# Fitting a minibinder to a mixed helical surface

How does a small protein grip a surface where acidic side chains lie among nonpolar ones? Carboxylates need water or polar partners, while nonpolar groups favour being covered. The helical site on this target, a DUF1273 domain-containing protein from Bacillota, presents both.

The target sequence is: MGGKSCFFIGHREASEEIYPALHAAVEQHIVEYGVTEFVVGHYGGFDRLAASAVKEAKRFYPEVKLTLLLPYHPAERPIPTPDGFDSTFYPPGLESVPRKLAIVRANRYVVDHVDYLIAYAWHPASNARALVEYARSQKQKVPIFITMLKSSNQERDFL

The starting 63-residue minibinder is: MSERELEELLGVLKSDIDGFAAKLKAEGLSEREIRRRVARKFRKKVKEPIAAALFWLYVREIR

Co-folded model of the target and the binder:
Amino acid sequence: MGGKSCFFIGHREASEEIYPALHAAVEQHIVEYGVTEFVVGHYGGFDRLAASAVKEAKRFYPEVKLTLLLPYHPAERPIPTPDGFDSTFYPPGLESVPRKLAIVRANRYVVDHVDYLIAYAWHPASNARALVEYARSQKQKVPIFITMLKSSNQERDFL
Amino acid sequence: MSERELEELLGVLKSDIDGFAAKLKAEGLSEREIRRRVARKFRKKVKEPIAAALFWLYVREIR
Repeated sequence: MGGKSCFFIGHREASEEIYPALHAAVEQHIVEYGVTEFVVGHYGGFDRLAASAVKEAKRFYPEVKLTLLLPYHPAERPIPTPDGFDSTFYPPGLESVPRKLAIVRANRYVVDHVDYLIAYAWHPASNARALVEYARSQKQKVPIFITMLKSSNQERDFL
Repeated sequence: MSERELEELLGVLKSDIDGFAAKLKAEGLSEREIRRRVARKFRKKVKEPIAAALFWLYVREIR
């Protein structure tokens, strides 16, 4: 198999309008790019929608796994793996990081270790956009392919 | 895109997909490889997000 991995980064306030694009991107990554593992956070609207898209796809693609990214040590907040997730992941080295920075560091760690990134980061001053720019700055060290999602409004602009 | 225009596009696209997939099946390619090649050939023809989502659901049905 030699499967590939993919991470999600997007705006906390993402609405259902992005779901068709997200669904299509997930499918493309599975079918065309051979992704077998998706990693997602759980603190925003985009993360919720991304998890939903992967859970739906897993019904047809049993080799696909969904991993929840934890920015805190499981012993600090021991919770069971949520329904629909196959595992959780706590990046190494976060023990010495101040808690207010833990989410940023966890996200950067995953960006440095996945093959693909699906992003919805249209707002230039957003935390989501900053993480995409971080991923772009790391390309020469760690190859990563970035798919930027567009809303229906942005798609209209390209017609 | 209106619902009518979407249905017309997908109808034409499904016919072309079926023909291409049948050719690859006759060549002995696996379902997974057929889906991958169909995706490469046709995905750019569906740029609207809803059309793209429906396209991928159709690709799932390729046997």

Every structure and effect on binding here is computed rather than measured. Each candidate mutates the parent sequence, meaning the best binder so far. Residues belong to the binder unless identified as the target's.

Initially, binder helix 3 runs from P49 and I50 on target P20, through W56 on target A24, E27, Q28 and V31, to R60 beside target E27 and E56. Helix 2 brings R40 and R43 against target E32.

## Helices 2 and 3 and their connecting loop

What's the verdict on R43T with Y58L? Favourable: predicted binding improves. R43 lies against target Q28 and E32 and forms a salt bridge with the latter, whereas threonine only grazes them. Position 58 makes no lasting contact either way, and L57 loses its packing on target H23. These contacts do not explain the gain, and neither mutation can be credited alone. Both enter the parent sequence.

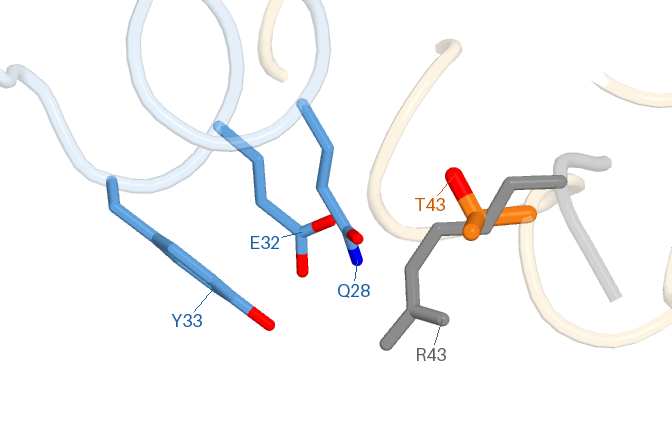
R43T, with the old side chain in gray, the new one in orange and target Q28, E32 and Y33 in blue. Throughout, dashed lines are the polar contacts of just the one model drawn; the description keeps to bonds found in a majority of the models.

Does L57F compromise binding relative to the parent sequence? Yes, modelled binding weakens. Neither side chain steadily touches the target, but R40 leaves target E32 and R60 loses its salt bridge to target E56, suggesting an indirect cost. Leucine stays.

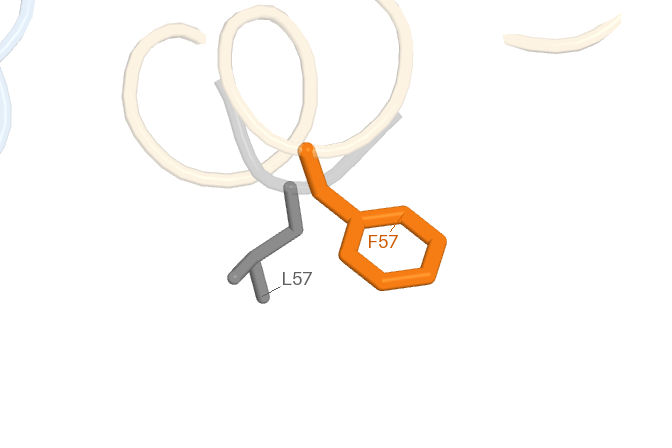
L57F, with no target residue near enough to draw.

After E48Y, how well does this binder bind? Far less well, the model predicts. The loop glutamate only brushes target S152, yet with tyrosine the binder cannot be placed confidently. So slight a contact does not explain the loss, and the mutation is dropped.

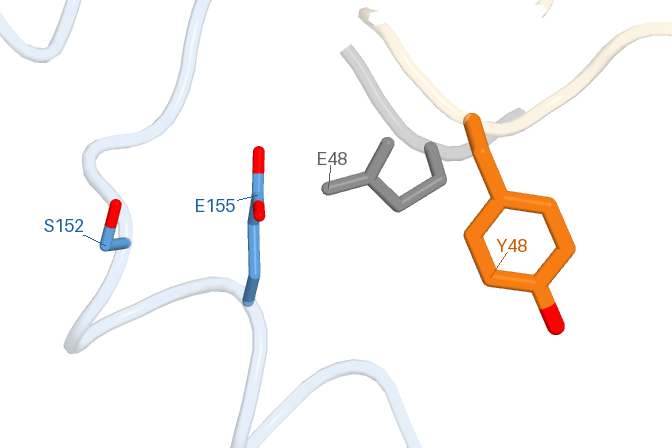
E48Y beside target S152 and E155.

What's the verdict on R60Q? Strongly unfavourable, with much weaker predicted binding. R60 forms salt bridges with target E27 and E56 and rests against target E27 and F60. The glutamine candidate has no reliable bound arrangement, plausibly because a shorter, neutral side chain cannot pair with those acids. Arginine stays.

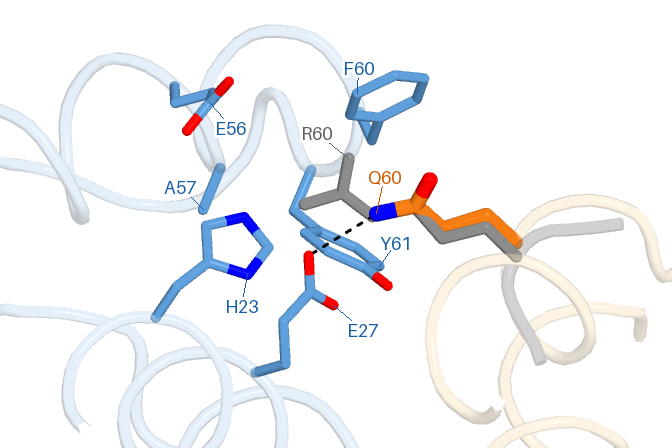
R60Q among target E27, E56 and F60.

## Around target P20 and E32

Do R36A and P49S compromise binding? Yes, severely in the prediction. R36 skims target V31 and E32, while P49 sits on target P20 and A21. The candidate has no dependable placement and is discarded. Losing proline's rigid, nonpolar ring may matter, but its effect is not isolated.

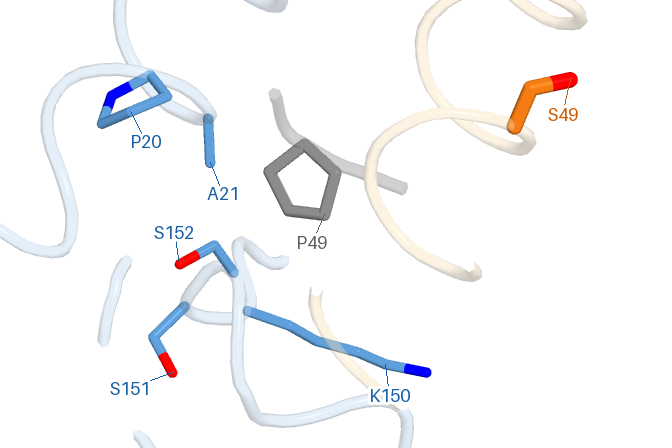
P49S, overlaid on the parent's pose, near target P20 and A21.

After R35V and I50G, how well does the binder hold? It is expected to hold far less well. R35 only grazes target V31, but I50 covers target P20. Glycine removes that side chain and can loosen a helix, which may explain why no convincing complex emerges. Neither mutation is kept.

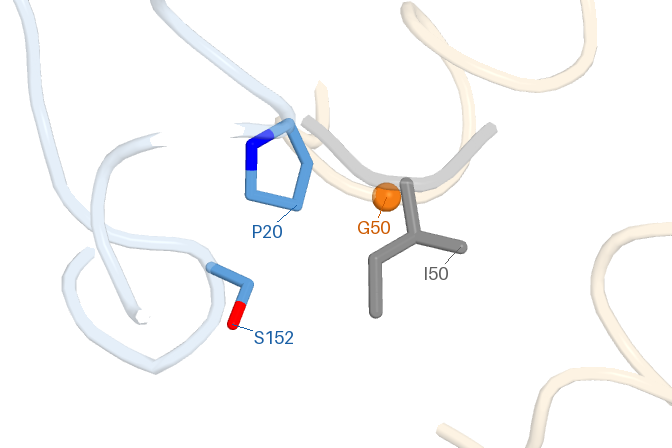
I50G, overlaid on the parent's pose, near target P20 and S152.

What's the verdict on R36G, E48H and A53T? Unfavourable, with a large predicted loss. The original contacts are all light: R36 with target V31 and E32, E48 with target S152, and A53 with target P20, H23 and A24. The candidate's placement is too uncertain to reveal a cause, and it is set aside.

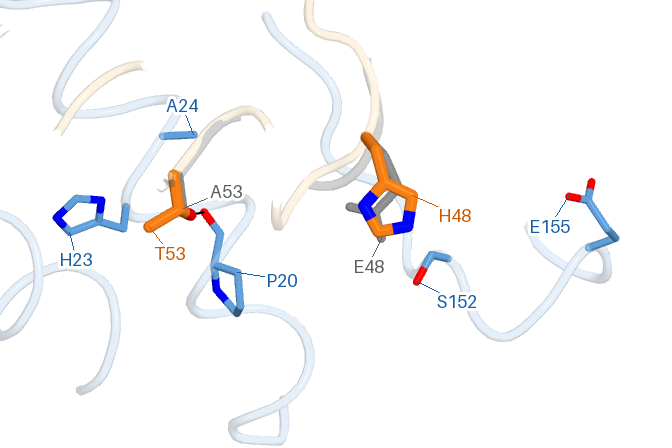
A53T and E48H with target P20, H23, A24 and S152.

Do R40N, P49L and R60K compromise binding? Yes, computed binding falls sharply. They alter the residues meeting target E32, P20 and the E27/E56 pair all at once, and no trustworthy pose remains. Keeping a positive charge at 60 is insufficient in this combination, though lysine alone is untested. The parent sequence stands.

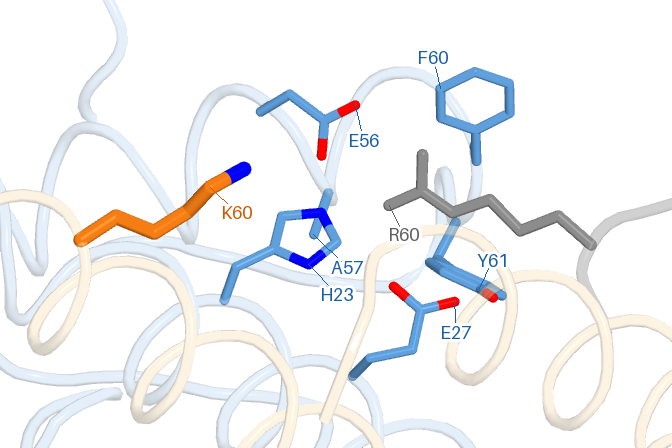
R60K, overlaid on the parent's pose, near target E27, E56 and F60.

After A39L and A53I, how well does this binder bind? Much more weakly, by prediction. A39 nestles against target E32, and A53 lightly meets target P20, H23 and A24. Added bulk could crowd either spot, but without a credible complex that remains an inference. Both alanines stay.

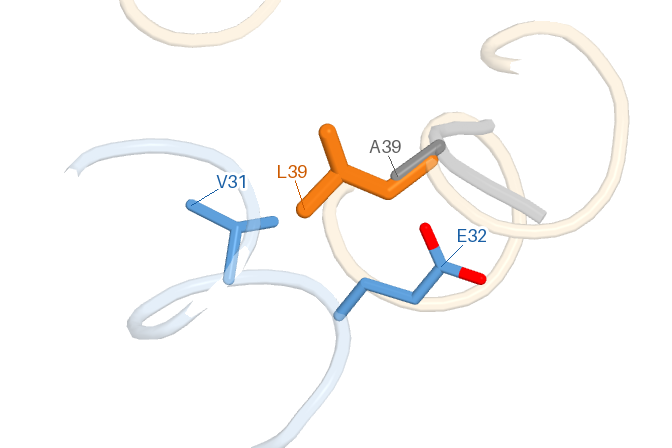
A39L, overlaid on the parent's pose, beside target V31 and E32.

What's the verdict on R35H, E48D and A52S? Unfavourable: modelled binding is far weaker. The original residues merely brush target V31, S152 and A24, respectively. Those contacts do not account for the loss of a well-defined pose, and the candidate is dropped.

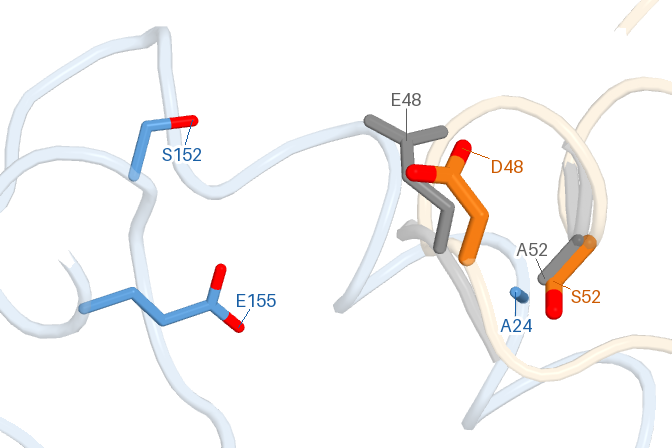
E48D and A52S with target A24, S152 and E155.

Do A39I and E48R compromise binding? Yes, the predicted loss is large. Isoleucine adds a branched side chain where A39 meets target E32, and arginine reverses the loop residue's charge near target S152. Either could be why the binder has no reliable placement, and neither is kept.

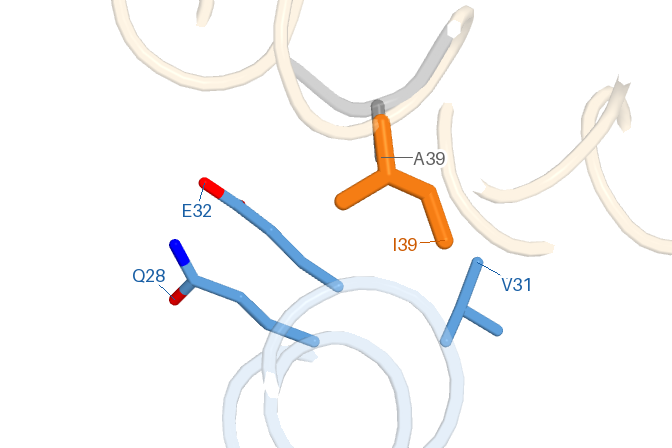
A39I, overlaid on the parent's pose, near target Q28, V31 and E32.

After K14R, T43L and P49S, how well does the binder hold? Far less well in the model. K14, in helix 1, has no stable target contact, T43 skims target Q28 and E32, and P49 rests on target P20 and A21. Again a candidate carrying P49S cannot be placed and is dropped, which casts suspicion on that mutation without isolating it.

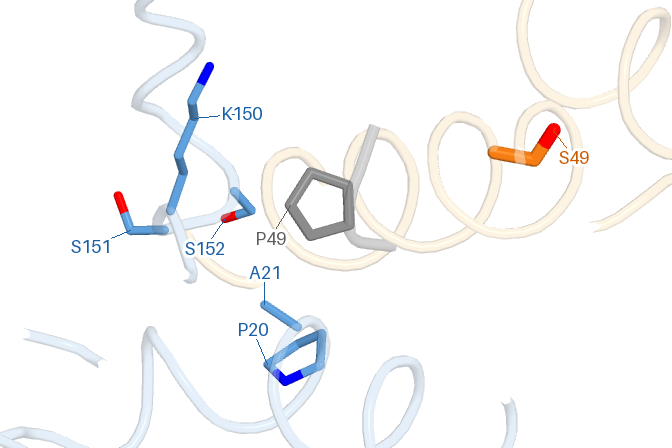
P49S in this candidate, overlaid on the parent's pose, beside target P20 and A21.

## The target helix from P20 to E32

What's the verdict on P49A, I50E and W56Y? Very unfavourable for predicted binding. P49 and I50 provide nonpolar cover for target P20. W56 lies across target A24, E27, Q28 and V31 and hydrogen-bonds to the backbone of target A24. A charge at 50 may suit its patch poorly, but the uncertain complex cannot assign blame. The parent sequence is retained.

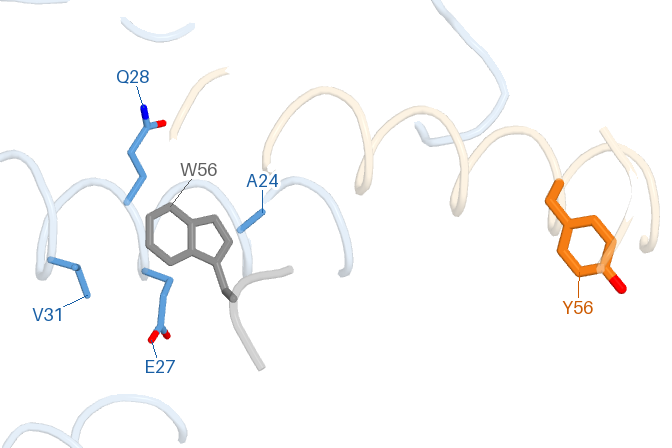
W56Y, overlaid on the parent's pose, with target A24, E27, Q28 and V31.

Does A39N compromise binding? Yes, greatly, according to the computation. Alanine fits against target E32, while asparagine alone is enough to leave the pose unresolved. Together with the leucine and isoleucine candidates, this suggests little spare room at 39, whatever the polarity. Alanine stays.

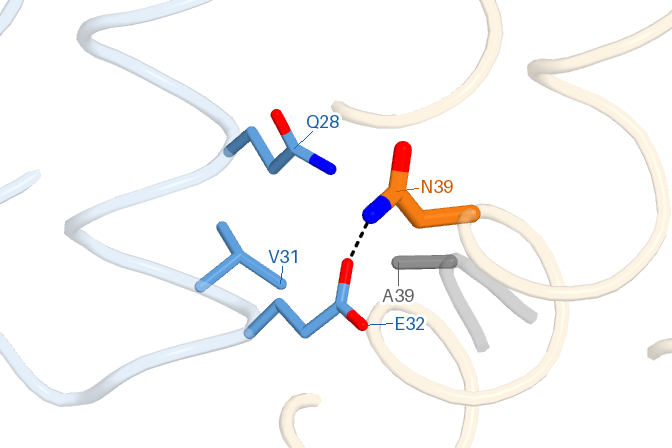
A39N near target Q28, V31 and E32.

After W56F, how well does this binder bind? Far better than before, the model predicts. Phenylalanine keeps the packing against target A24, E27 and Q28 but gives up target V31 and the backbone hydrogen bond. R40 also stops packing against target E32, and R60 against target E27. The smaller ring may seat more comfortably, although the contacts alone do not explain the gain. W56F joins the parent sequence.

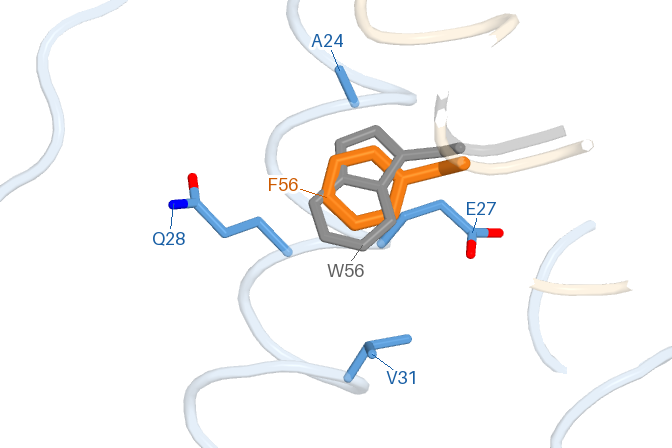
W56F against target A24, E27, Q28 and V31.

What's the verdict on L10M, A53S and F56Y? Neutral: predicted binding is about unchanged. Position 10 has no steady contact either way. A53 now rests on target P20 and H23, and serine keeps the former contact while hydrogen-bonding to the histidine. Y56 retains phenylalanine's partners, and R40 regains target E32. The effects may be small or may cancel, and the parent sequence stays.

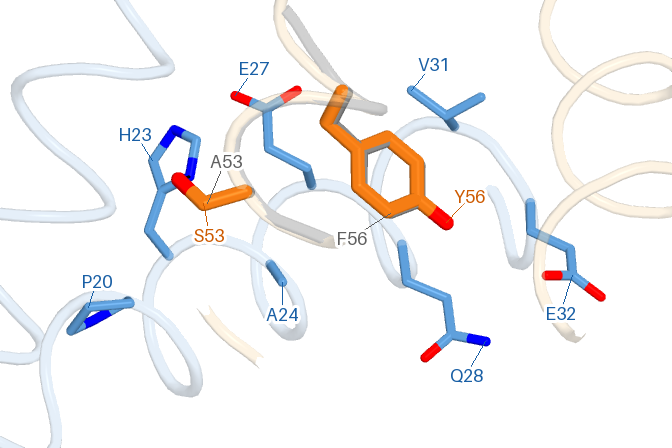
F56Y and A53S with target P20, H23, A24, E27 and Q28.

Do R32N, A53L and F56Y compromise binding? Yes, computed binding is much poorer. N32 loses a faint contact with target G34, L53 keeps target P20 and H23, and Y56 exchanges target A24 for V31. R35 leaves target F60, while R40 gains target E32 and R60 gains target Y61. This suggests a shifted fit, and since the previous candidate tolerates F56Y, tyrosine alone is an unlikely cause. None is kept.

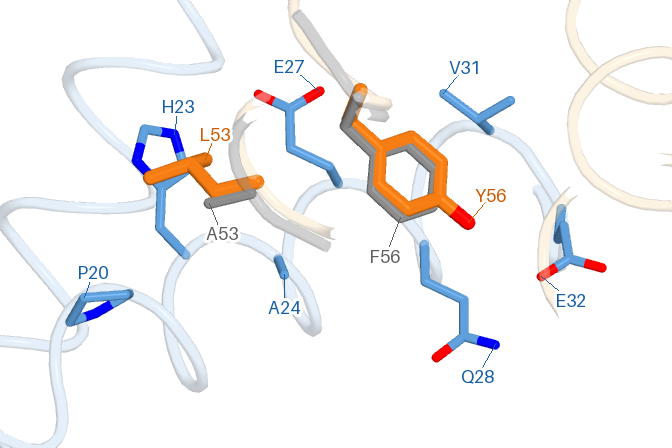
F56Y and A53L with target P20, H23, A24, E27, Q28 and V31.

After R40A, A53Y and L57F, how well does the binder hold? Better than before, by prediction. Y53 covers target P20 and H23, as alanine does. F57 settles against target H23 and A40 against target E32, both previously glancing contacts, while P49 loses target P20. Aromatic packing around the histidine may help, but no mutation is isolated here. L57F, unfavourable alone in an earlier parent, may depend on its neighbours. All three are carried forward.

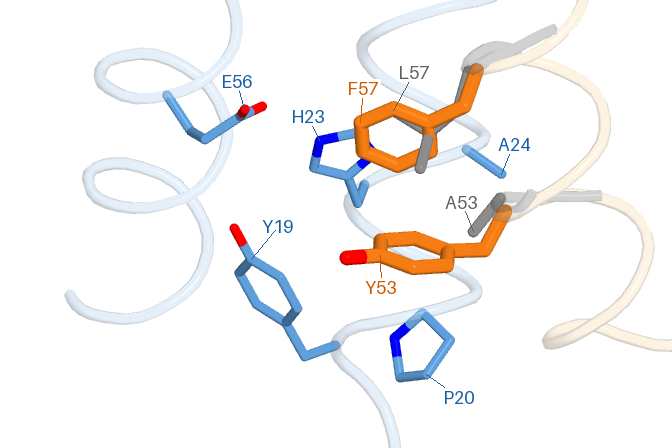
A53Y and L57F near target Y19, P20 and H23.

## The target's glutamates and F60

What's the verdict on R35N, R36D and R60V? Strongly unfavourable, with far weaker predicted binding. In the parent sequence, R35 and R60 lean on target F60, R36 meets target E32, and R60 bridges target E27 and E56. Removing these positive charges and adding an acid plausibly spoils the match to an acidic surface. No reliable complex results, and the candidate is rejected.

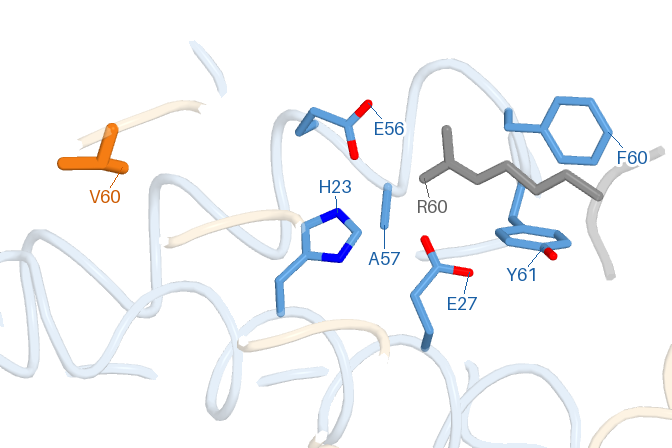
R60V, overlaid on the parent's pose, near target E27, E56 and F60.

## The whole interface

The best design carries R40A, R43T, A53Y, W56F, L57F and Y58L. Its interface is confidently modelled, and it is predicted to bind far better than the start.

Its sequence is: MSERELEELLGVLKSDIDGFAAKLKAEGLSEREIRRRVAAKFTKKVKEPIAAYLFFFLVREIR

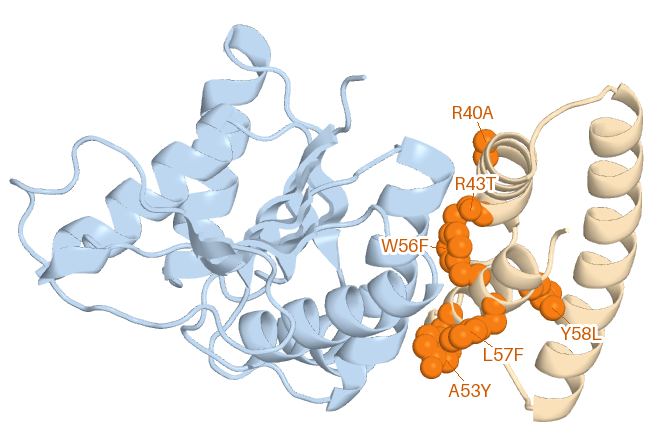
The final complex, with the target pale blue, the binder pale orange and side chains differing from the start as orange spheres.

What does this target want from a binder? The predictions favour a largely nonpolar helix 3: P49 and I50 against target A21 and P20, aromatic Y53 and F57 together around target H23, and F56 across target A24, E27 and Q28. Single mutations give the clearest support for phenylalanine over tryptophan at 56, and for a long, positive arginine at 60 reaching target E27 and E56.

On helix 2, they favour a small alanine at 39, with R35 on target F60 and R36 and A40 on target E32. They disfavour neutralizing R60, enlarging A39 or placing tyrosine at 48. Replacing P49 or I50 also looks risky, though that evidence comes only from combined mutations.